The binder covers a patch of helix, loop and strand on the substrate-binding domain of a bacterial RNA 2′-O-ribose methyltransferase. The surface mixes lysines and arginines with polar and hydrophobic side chains, and the binder, an 89-residue minibinder, meets it with three helices. All structures and binding effects here are inferred by computation, not observed in experiments.

Target sequence: MDNIITSKDNPTVKLYQKLSSSKKERLQYGLFVLEGLRIVTDALREDSGITQLILTEKAMERFGDELLQADLRNTRTIVISNELGNRIASTDSPQGVFAVCRIPVQRRVKDILREGSKYLVLFGLQDPGNVGMMIRTADALGIDGVIMSGSCDLYSPKVIRSTMGSVFRMRIAAENDADTLFSELEAAGAVTSAAVIDKDAQPVTECSFGGTQAVFIGNEGNGLPDNVAQRCTRRIIIPMHGNINSLNAAMAAGILMWELSK

Starting binder: SEEIEKIYEEALELYEKSSNELMRDFIAQFLNVLYIDDDEEALEILDGIEERLKEVSDADLEAYGDLEGAKEAKKILEEKIEELRKELQ

The two are predicted to dock like this:
């Protein structure tokens, strides 16, 4: 093990901090950051393009033997002081495990569409926790892909942390232009379902999800824009009892994905 | 647009054919510019990629193998950068 880095001015530490705080820097270098043992382990397992592994003294002692058994041929490992690790951490009680990872080549919607497959479209979602939880739930339920449209930055540290490693397993595409998005879905023969709260929408429990399917989840406050919902093949609703007429967006997505995945 | 989609497809083909990891990194950065909504931001990022690419020496490329293929990839990527800049202006 080489020298322990103690300086906040070290180029690697400065790069990590820039990537953590700036979308522009992430796009400029094609890199993003990971924090936490589990997400770093998942990225290593999935061979997801980690270029630097950054460990505090304590993390190296506690987790180093496990982490360094991974294939690190293309990964530079550095050790930083515990104090510097606390400085760069964005979580309470940090584990002292950090990484710099390549942003993968962005997939087009048409590149992830497969006949008979099921997709979740995240339309205009701005809460990083909701987005991350939806990706995690899609992974758990075997949803074939997630499409981001006008939603918050997938590679922000908050979104990445919220996926709990599922970002490395899911097929994820982005398309912010609604005309292109619908054109590609329609060319693939997808049935598109707009999740709405209108009581005249079709109950999701009465829907058939054969063939290629895409379910649209809208903005946390405003739902789907009317023009987007009108372009979908159908409008669907989660039947609710009593006076409750809305759910947290990630919870609604989970219910809809459960029905979609049957 | 059709022009931007063609640029994407040609750059993706270049990425898949390239074995030099340094060039693959630059091509990937370029490909991801195409998903930046704001054209002014996209142009700024693109200029930064081009500036860094111009600083890449033959020795830098050789360190990652296939020097002749990497030099050709660099030339092609520089052409794609200019094509995309024209579409975004």
């Amino acid at each position: 093990m080489d020298n322990i880095i103690t300086s906040k001015d070290n180029p690697t530490v400065k790069l990590y901090q820039k990537l953590s705080s700036s979308k522009k820097e992430r796009l400029q270098y094609g890199l993003f950051v990971l924090e936490g043992l589990r997400i770093v382990t998942d990225a290593l397992r999935e061979d997801s393009g980690i270029t630097q592994l950054i460990l505090t003294e304590k993390a190296m002692e506690r987790f180093g033997d496990e982490l360094l058994q991974a294939d690190l041929r293309n990964t530079r490992t550095i050790v930083i002081s515990n104090e510097l690790g606390n400085r760069i951490a964005s979580t309470d009680s940090p584990q002292g495990v950090f990484a710099v990872c390549r942003i993968p080549v962005q997939r087009r919607v048409k590149d992830i569409l497969r006949e008979g497959s099921k997709y979740l479209v995240l339309f205009g979602l701005q809460d990083p926790g909701n987005v991350g939880m939806m990706i995690r739930t899609a992974d758990a339920l075997g949803i074939d892909g997630v499409i981001m449209s006008g939603s918050c930055d997938l590679y922000s540290p908050k979104v990445i942390r919220s996926t709990m490693g599922s970002v490395f397993r899911m097929r994820i595409a982005a398309e912010n232009d609604a005309d292109t998005l619908f054109s590609e879905l329609e060319a693939a023969g997808a049935v598109t379902s707009a999740a709405v709260i209108d009581k005249d929408a079709q109950p999701v429990t009465e829907c058939s999800f054969g063939g290629t399917q895409a379910v649209f989840i809208g903005n946390e406050g405003n739902g789907l824009p009317d023009n987007v919902a009108q372009r979908c093949t159908r409008r669907i609703i989660i039947p609710m009892h009593g006076n409750i007429n809305s759910l947290n967006a990630a919870m609604a997505a989970g219910i809809l994905m459960w029905e979609l995945s049957k | 647009s059709e022009e931007i989609e063609k640029i994407y497809e040609e750059a993706l083909e270049l990425y898949e054919k390239s074995s030099n990891e340094l060039m693959r990194d630059f091509i990937a950065q370029f490909l991801n510019v195409l998903y930046i909504d704001d054209d002014e931001e996209a142009l700024e990022i693109l200029d930064g990629i081009e500036e860094r690419l111009k600083e890449v020496s033959d020795a830098d490329l050789e360190a990652y193998g296939d020097l002749e293929g990497a030099k050709e990839a660099k030339k092609i990527l520089e052409e794609k950068i200019e094509e995309l800049r024209k579409e975004l202006q």

Each candidate mutates the best design so far and is compared with it. Residues belong to the binder unless marked as the target's.

## Candidate 1

D37, in a loop, hydrogen-bonds to and rests against target N176. E44, in helix 3, lies along target K24 and forms a salt bridge with it. Is D37E+E44D a predicted upgrade or downgrade for binding?

Result: An upgrade, and both mutations carry forward. E37 has no lasting target contact, the shorter D44 keeps the salt bridge, and E41 gains one with target K23. That extra charge pair may explain the gain, but neither mutation can be credited alone.

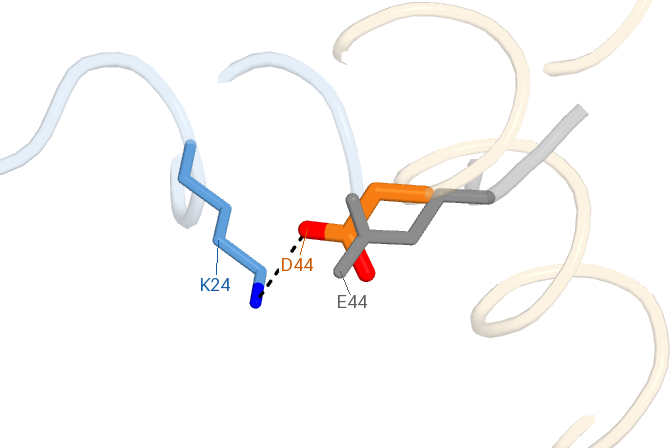
E44D beside target K24, with the old side chain gray, the new one orange and target residues blue. In every panel, a dashed line is a polar contact in that particular model; the text goes by what most predictions agree on, which may be fewer bonds.

## Candidate 2

Y8, in helix 1, rests against target R108, while I49, in helix 3, grazes target Q28. Is Y8M+I49D likely to make the binder stickier?

Result: No, it is predicted to be far less sticky. No reliable bound arrangement emerges. Putting a charge in place of hydrophobic I49 may disturb the binder's own packing, though the lost ring could also matter.

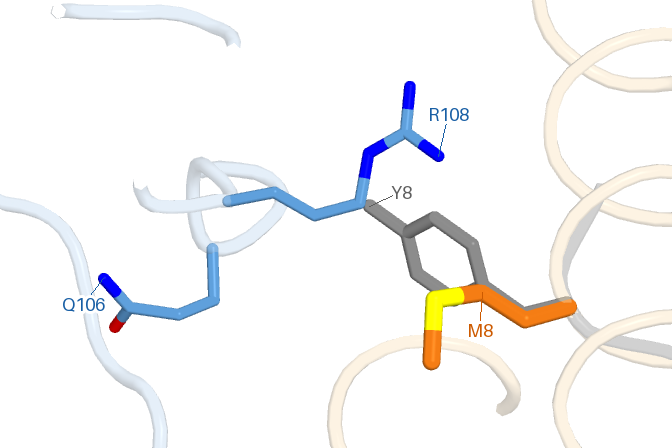
Y8M near target Q106 and R108, with the variant overlaid on the earlier pose.

## Candidate 3

E5, in helix 1, forms salt bridges with target R108 and K110, and Y8 leans on that same arginine. Does E5Y+Y8D help or harm predicted binding?

Result: Neither, really, so it is not kept. Y5 hydrogen-bonds to target K110, and D8 pairs with target R108. The negative charge seems simply to move along the helix, still within reach of the basic patch.

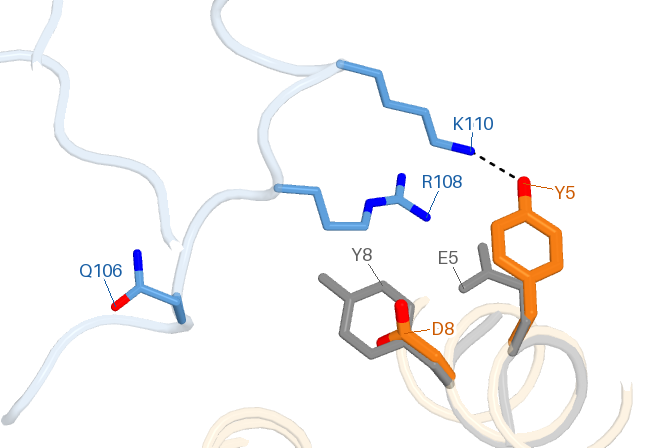
E5Y+Y8D with target Q106, R108 and K110.

## Candidate 4

In helix 2, D25 presses against target R102 in a salt bridge, and A28 just reaches target V105. What does D25E+A28D do to modelled binding?

Result: It weakens binding greatly, leaving no dependable placement. Glutamate keeps the charge but may be too long, or D28 may bury a charge beside the hydrophobic valine.

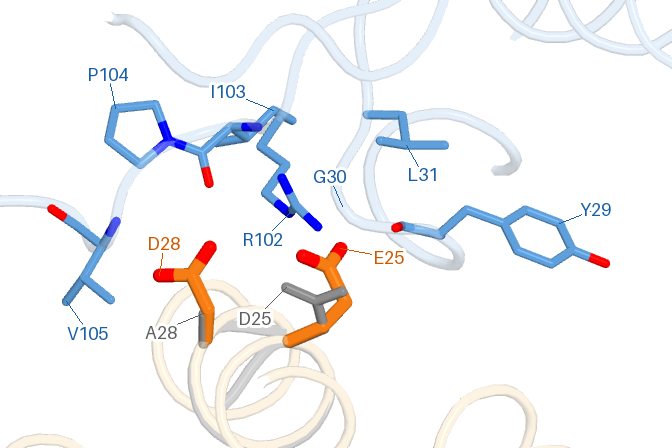
D25E+A28D near target R102 and V105, with the variant superposed on the earlier pose.

## Candidate 5

E5 pairs with target R108 and K110, while Y35, in helix 2, lies against target Q106 and A174. If we make E5W+Y35S, do we lose predicted affinity?

Result: Yes, it falls sharply, and the binder's position becomes uncertain. Serine cannot fill the space of a tyrosine ring, which is a plausible cause, but tryptophan also removes a charge pair.

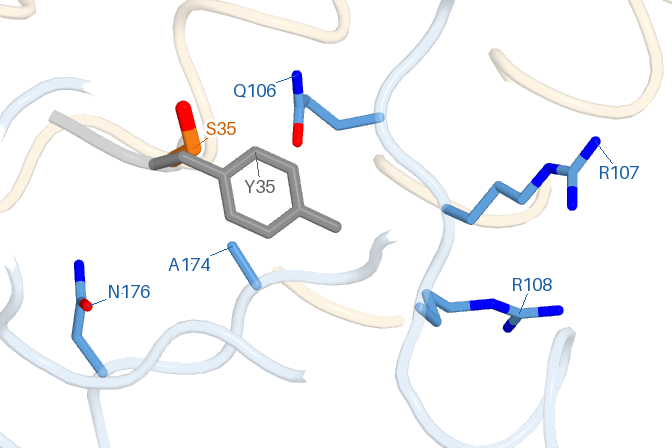
Y35S near target Q106, A174 and N176.

## Candidate 6

D25 pairs with target R102, and I45, in helix 3, nestles against target K24, L27 and Q28. Could D25S+I45T cost the binder some of its modelled grip?

Result: Yes, the grip loosens greatly. Both smaller side chains only brush their partners, and E41 loses its bridge to target K23, although N32 gains contact with target Q106. Giving up a charge pair and hydrophobic contact together probably accounts for the drop.

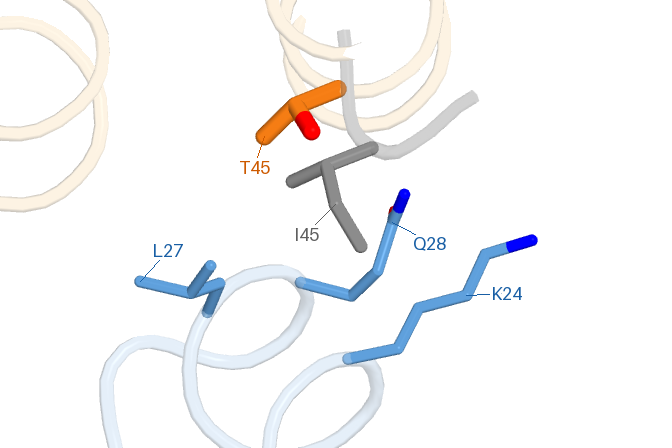
I45T with target K24, L27 and Q28.

## Candidate 7

Q29, in helix 2, touches target Y29 and hydrogen-bonds to its backbone. R52, in helix 3, bonds to the backbone of target Q28 and leans on target Q28 and Y29. Should we expect Q29Y+R52L to be an upgrade or a downgrade for binding?

Result: A large predicted downgrade, with no convincing bound arrangement. The rigid ring may crowd the site, and leucine's side chain cannot supply arginine's hydrogen bond.

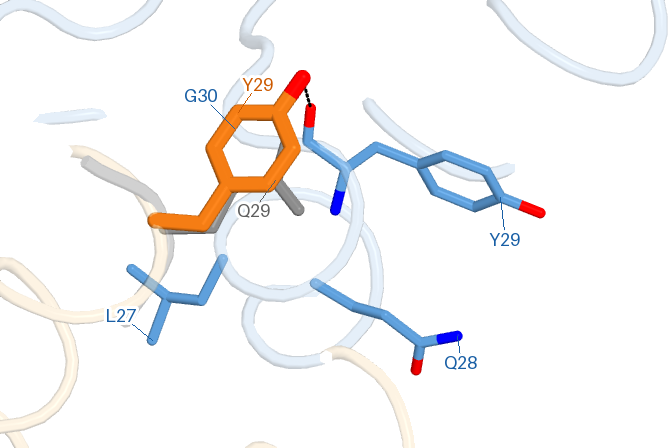
Q29Y beside target L27, Q28, Y29 and G30.

## Candidate 8

E9, in helix 1, forms salt bridges with target R108 and K110. L31, in helix 2, sits against target V105. Is E9M+L31A likely to make the binder stickier?

Result: No, it is predicted to be less sticky. M9 rests on target R108 without pairing charges, and A31 scarcely reaches the valine. Either loss could contribute.

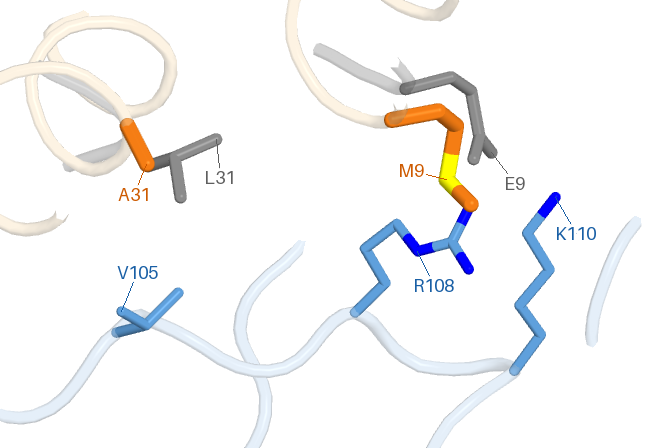
E9M+L31A with target V105, R108 and K110.

## Candidate 9

E5 and E9 both pair with target R108 and K110. Put plainly, does E5Y+E9S help or harm computed binding?

Result: It harms. Y5 hydrogen-bonds to target K110, but S9 hardly meets target R108. Candidate 3 tolerates E5Y with acids at positions 8 and 9, which suggests that this patch needs negative charge nearby.

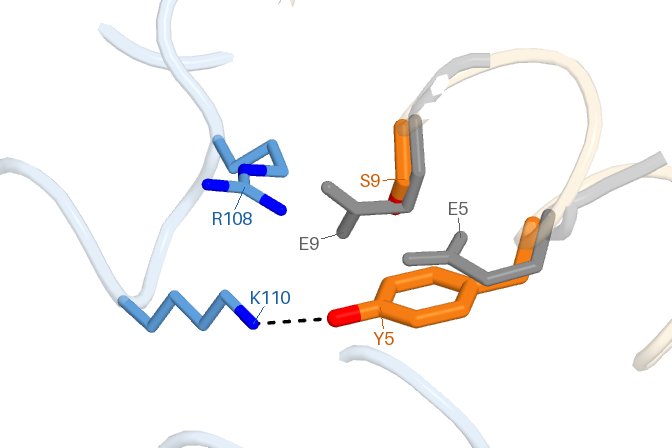
E5Y+E9S with target R108 and K110.

## Candidate 10

N32, in helix 2, hydrogen-bonds to the backbone of target P104 and Q106. R52 holds target Q28 and Y29. What does N32T+R52L do to predicted binding?

Result: It weakens binding. The modelled binder also relocates, with T32 against target L247, M251 and I255, and L52 grazing target A140 and W258. The lost backbone hydrogen bonds may have been what positioned it.

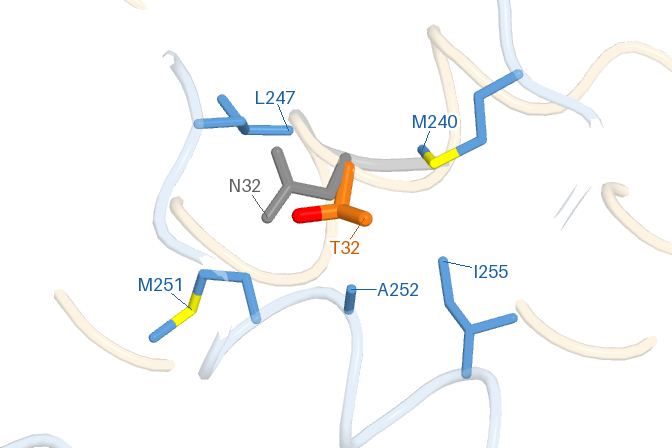
N32T near target L247, M251 and I255, with the old binder overlaid on the new pose.

## Candidate 11

I49 lightly touches target Q28, whose backbone accepts a hydrogen bond from R52. If we make I49D+R52Y, do we lose predicted affinity?

Result: Yes, it falls steeply, and no trustworthy placement remains. Each position has now changed in other candidates that lose ground, but never alone, so either could be responsible.

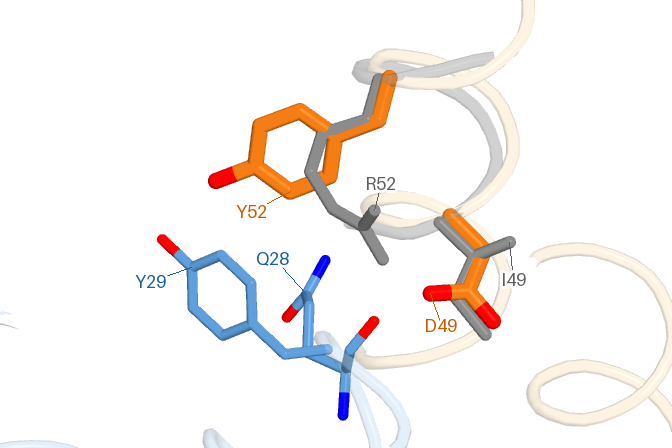
I49D+R52Y with target Q28 and Y29.

## Candidate 12

Y15, in helix 1, and L31 both rest against target V105. Could Y15E+L31M cost the binder some of its computed grip?

Result: Yes, the grip loosens greatly. M31 still covers the valine, but E15 makes no stable target contact, and E41's bridge to target K23 disappears. The likeliest reading is that a charged side chain is a poor substitute for a ring beside valine.

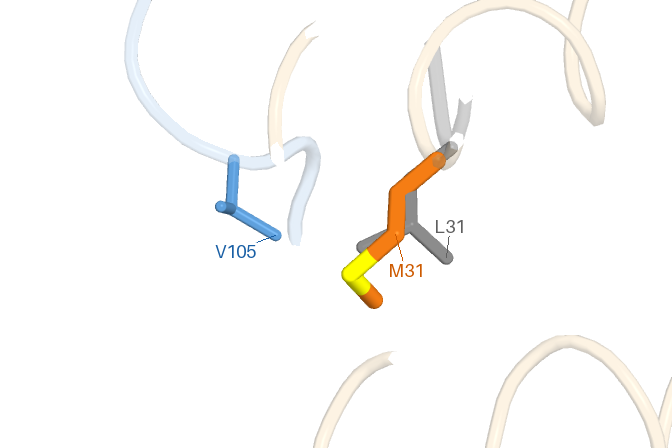
L31M beside target V105.

## Candidate 13

Q29 touches target Y29 and bonds to its backbone, while L34, also in helix 2, has no persistent target contact. Is Q29M+L34M a predicted upgrade or downgrade for binding?

Result: An upgrade, and both mutations carry forward. M29 gives up the hydrogen bond but lies against target Y29 and G30, while I45 loses contact with target Q28. Flexible, nonpolar methionine may fit this spot better than glutamine or tyrosine. M34 has no lasting target contact either, but could help from within the binder.

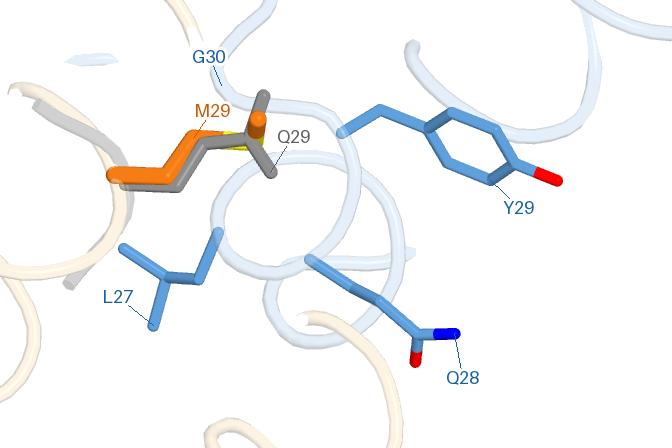
Q29M beside target L27, Q28, Y29 and G30.

## Candidate 14

E16, in helix 1, makes no consistent target contact, and D44 pairs with target K24. Is E16R+D44E likely to make the binder stickier?

Result: No, predicted binding is about unchanged, and it is not kept. E44 keeps the bridge and lies along the lysine, and I45 regains target Q28. R16 comes near target R108, where repulsion might offset those gains.

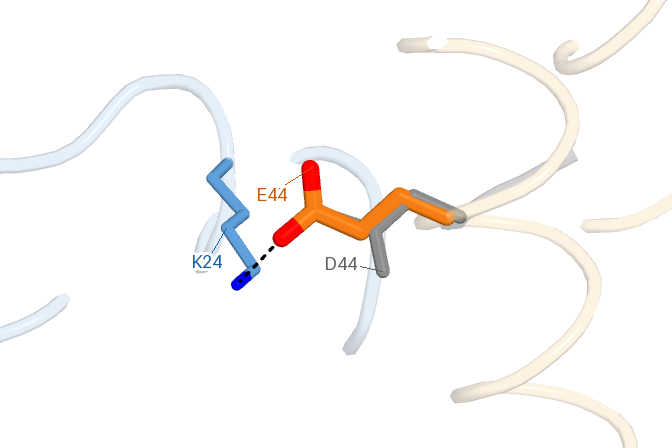
D44E beside target K24.

## Candidate 15

D44 pairs with target K24, and I45 sits against target K24 and L27. Does D44E+I45V help or harm modelled binding?

Result: Neither, really, so it is set aside. E44 keeps the bridge, and its backbone bonds to target Q28. V45 contacts target L27 and Q28, while E5 loses its bridge to target K110. Valine apparently preserves enough hydrophobic contact.

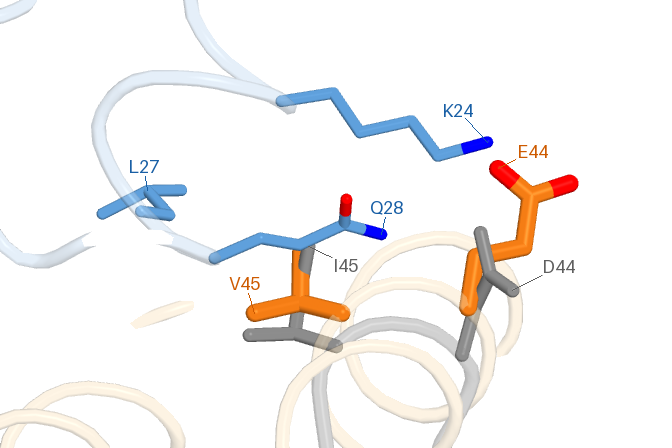
D44E+I45V with target K24, L27 and Q28.

## Candidate 16

D44 again starts paired with target K24, and S57, in a loop, has no regular target contact. What does D44E+S57T do to predicted binding?

Result: Nothing notable; binding holds steady and the best design so far stays. E44 pairs with and lies along the lysine, I45 regains target Q28, and T57 adds no lasting contact. Position 44 seems to accept either acid.

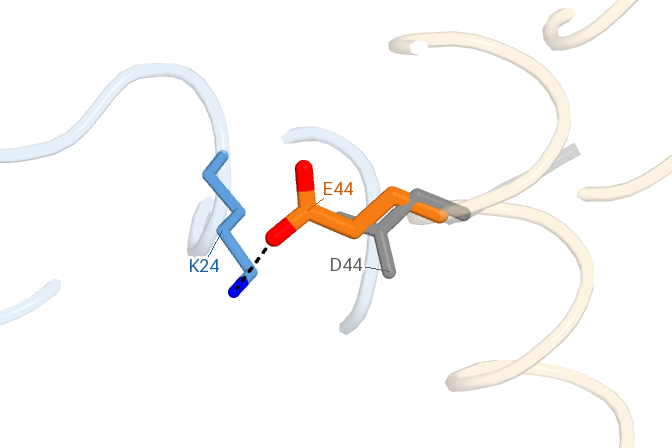
D44E with target K24.

## Candidate 17

D25 pairs with target R102, and G48, in helix 3, only skims target Q28. If we make D25I+G48Q, do we lose predicted affinity?

Result: Yes, it falls heavily, with no clear bound arrangement. Isoleucine cannot form the salt bridge, and glutamine may crowd the space that glycine leaves open.

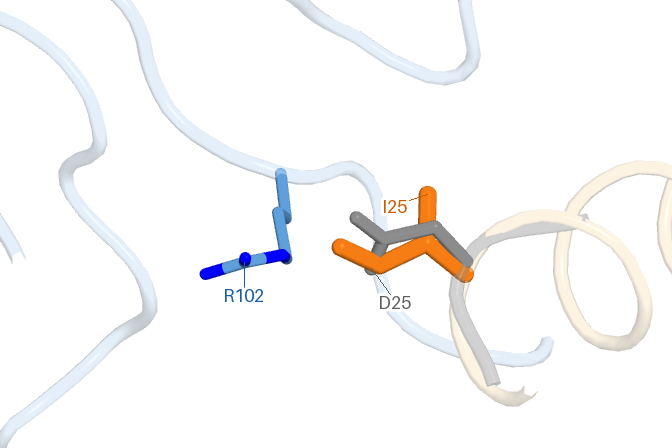
D25I near target R102, with the variant superposed on the earlier pose.

## What the target wants

Candidate 13 is the best design overall, carrying Q29M+L34M+D37E+E44D. Its interface is modelled with confidence, and it is predicted to bind far better than the start.

Final binder: SEEIEKIYEEALELYEKSSNELMRDFIAMFLNVMYIEDDEEALDILDGIEERLKEVSDADLEAYGDLEGAKEAKKILEEKIEELRKELQ

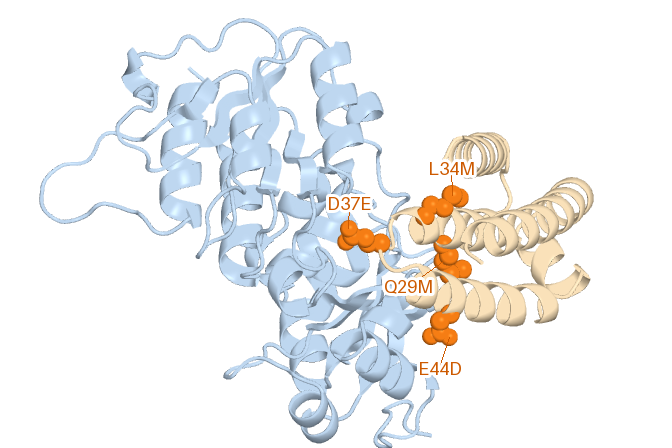
The final complex, with the target pale blue, the binder pale orange and side chains that differ from the start as orange spheres.

The predictions favor acids facing the target's basic residues: E5 and E9 at target R108 and K110, D25 at target R102, and either acid at position 44 for target K24. The helix 1 charge can shift, as in E5Y+Y8D, but every candidate replacing D25 fares far worse, even with glutamate.

They also favor nonpolar contact: Y15 and L31 on target V105, methionine at 29 against target Y29 and G30, and isoleucine or valine at 45 beside target L27. Y35 covers target Q106 and A174, while N32 and R52 supply hydrogen bonds to the target backbone.

Mutations always come in pairs here, so single-position lessons remain inferences. With that caution, the predictions argue against stripping the acids from helix 1, introducing acids at 15, 28 or 49, cutting L31 or Y35 down to small side chains, and replacing N32 or R52.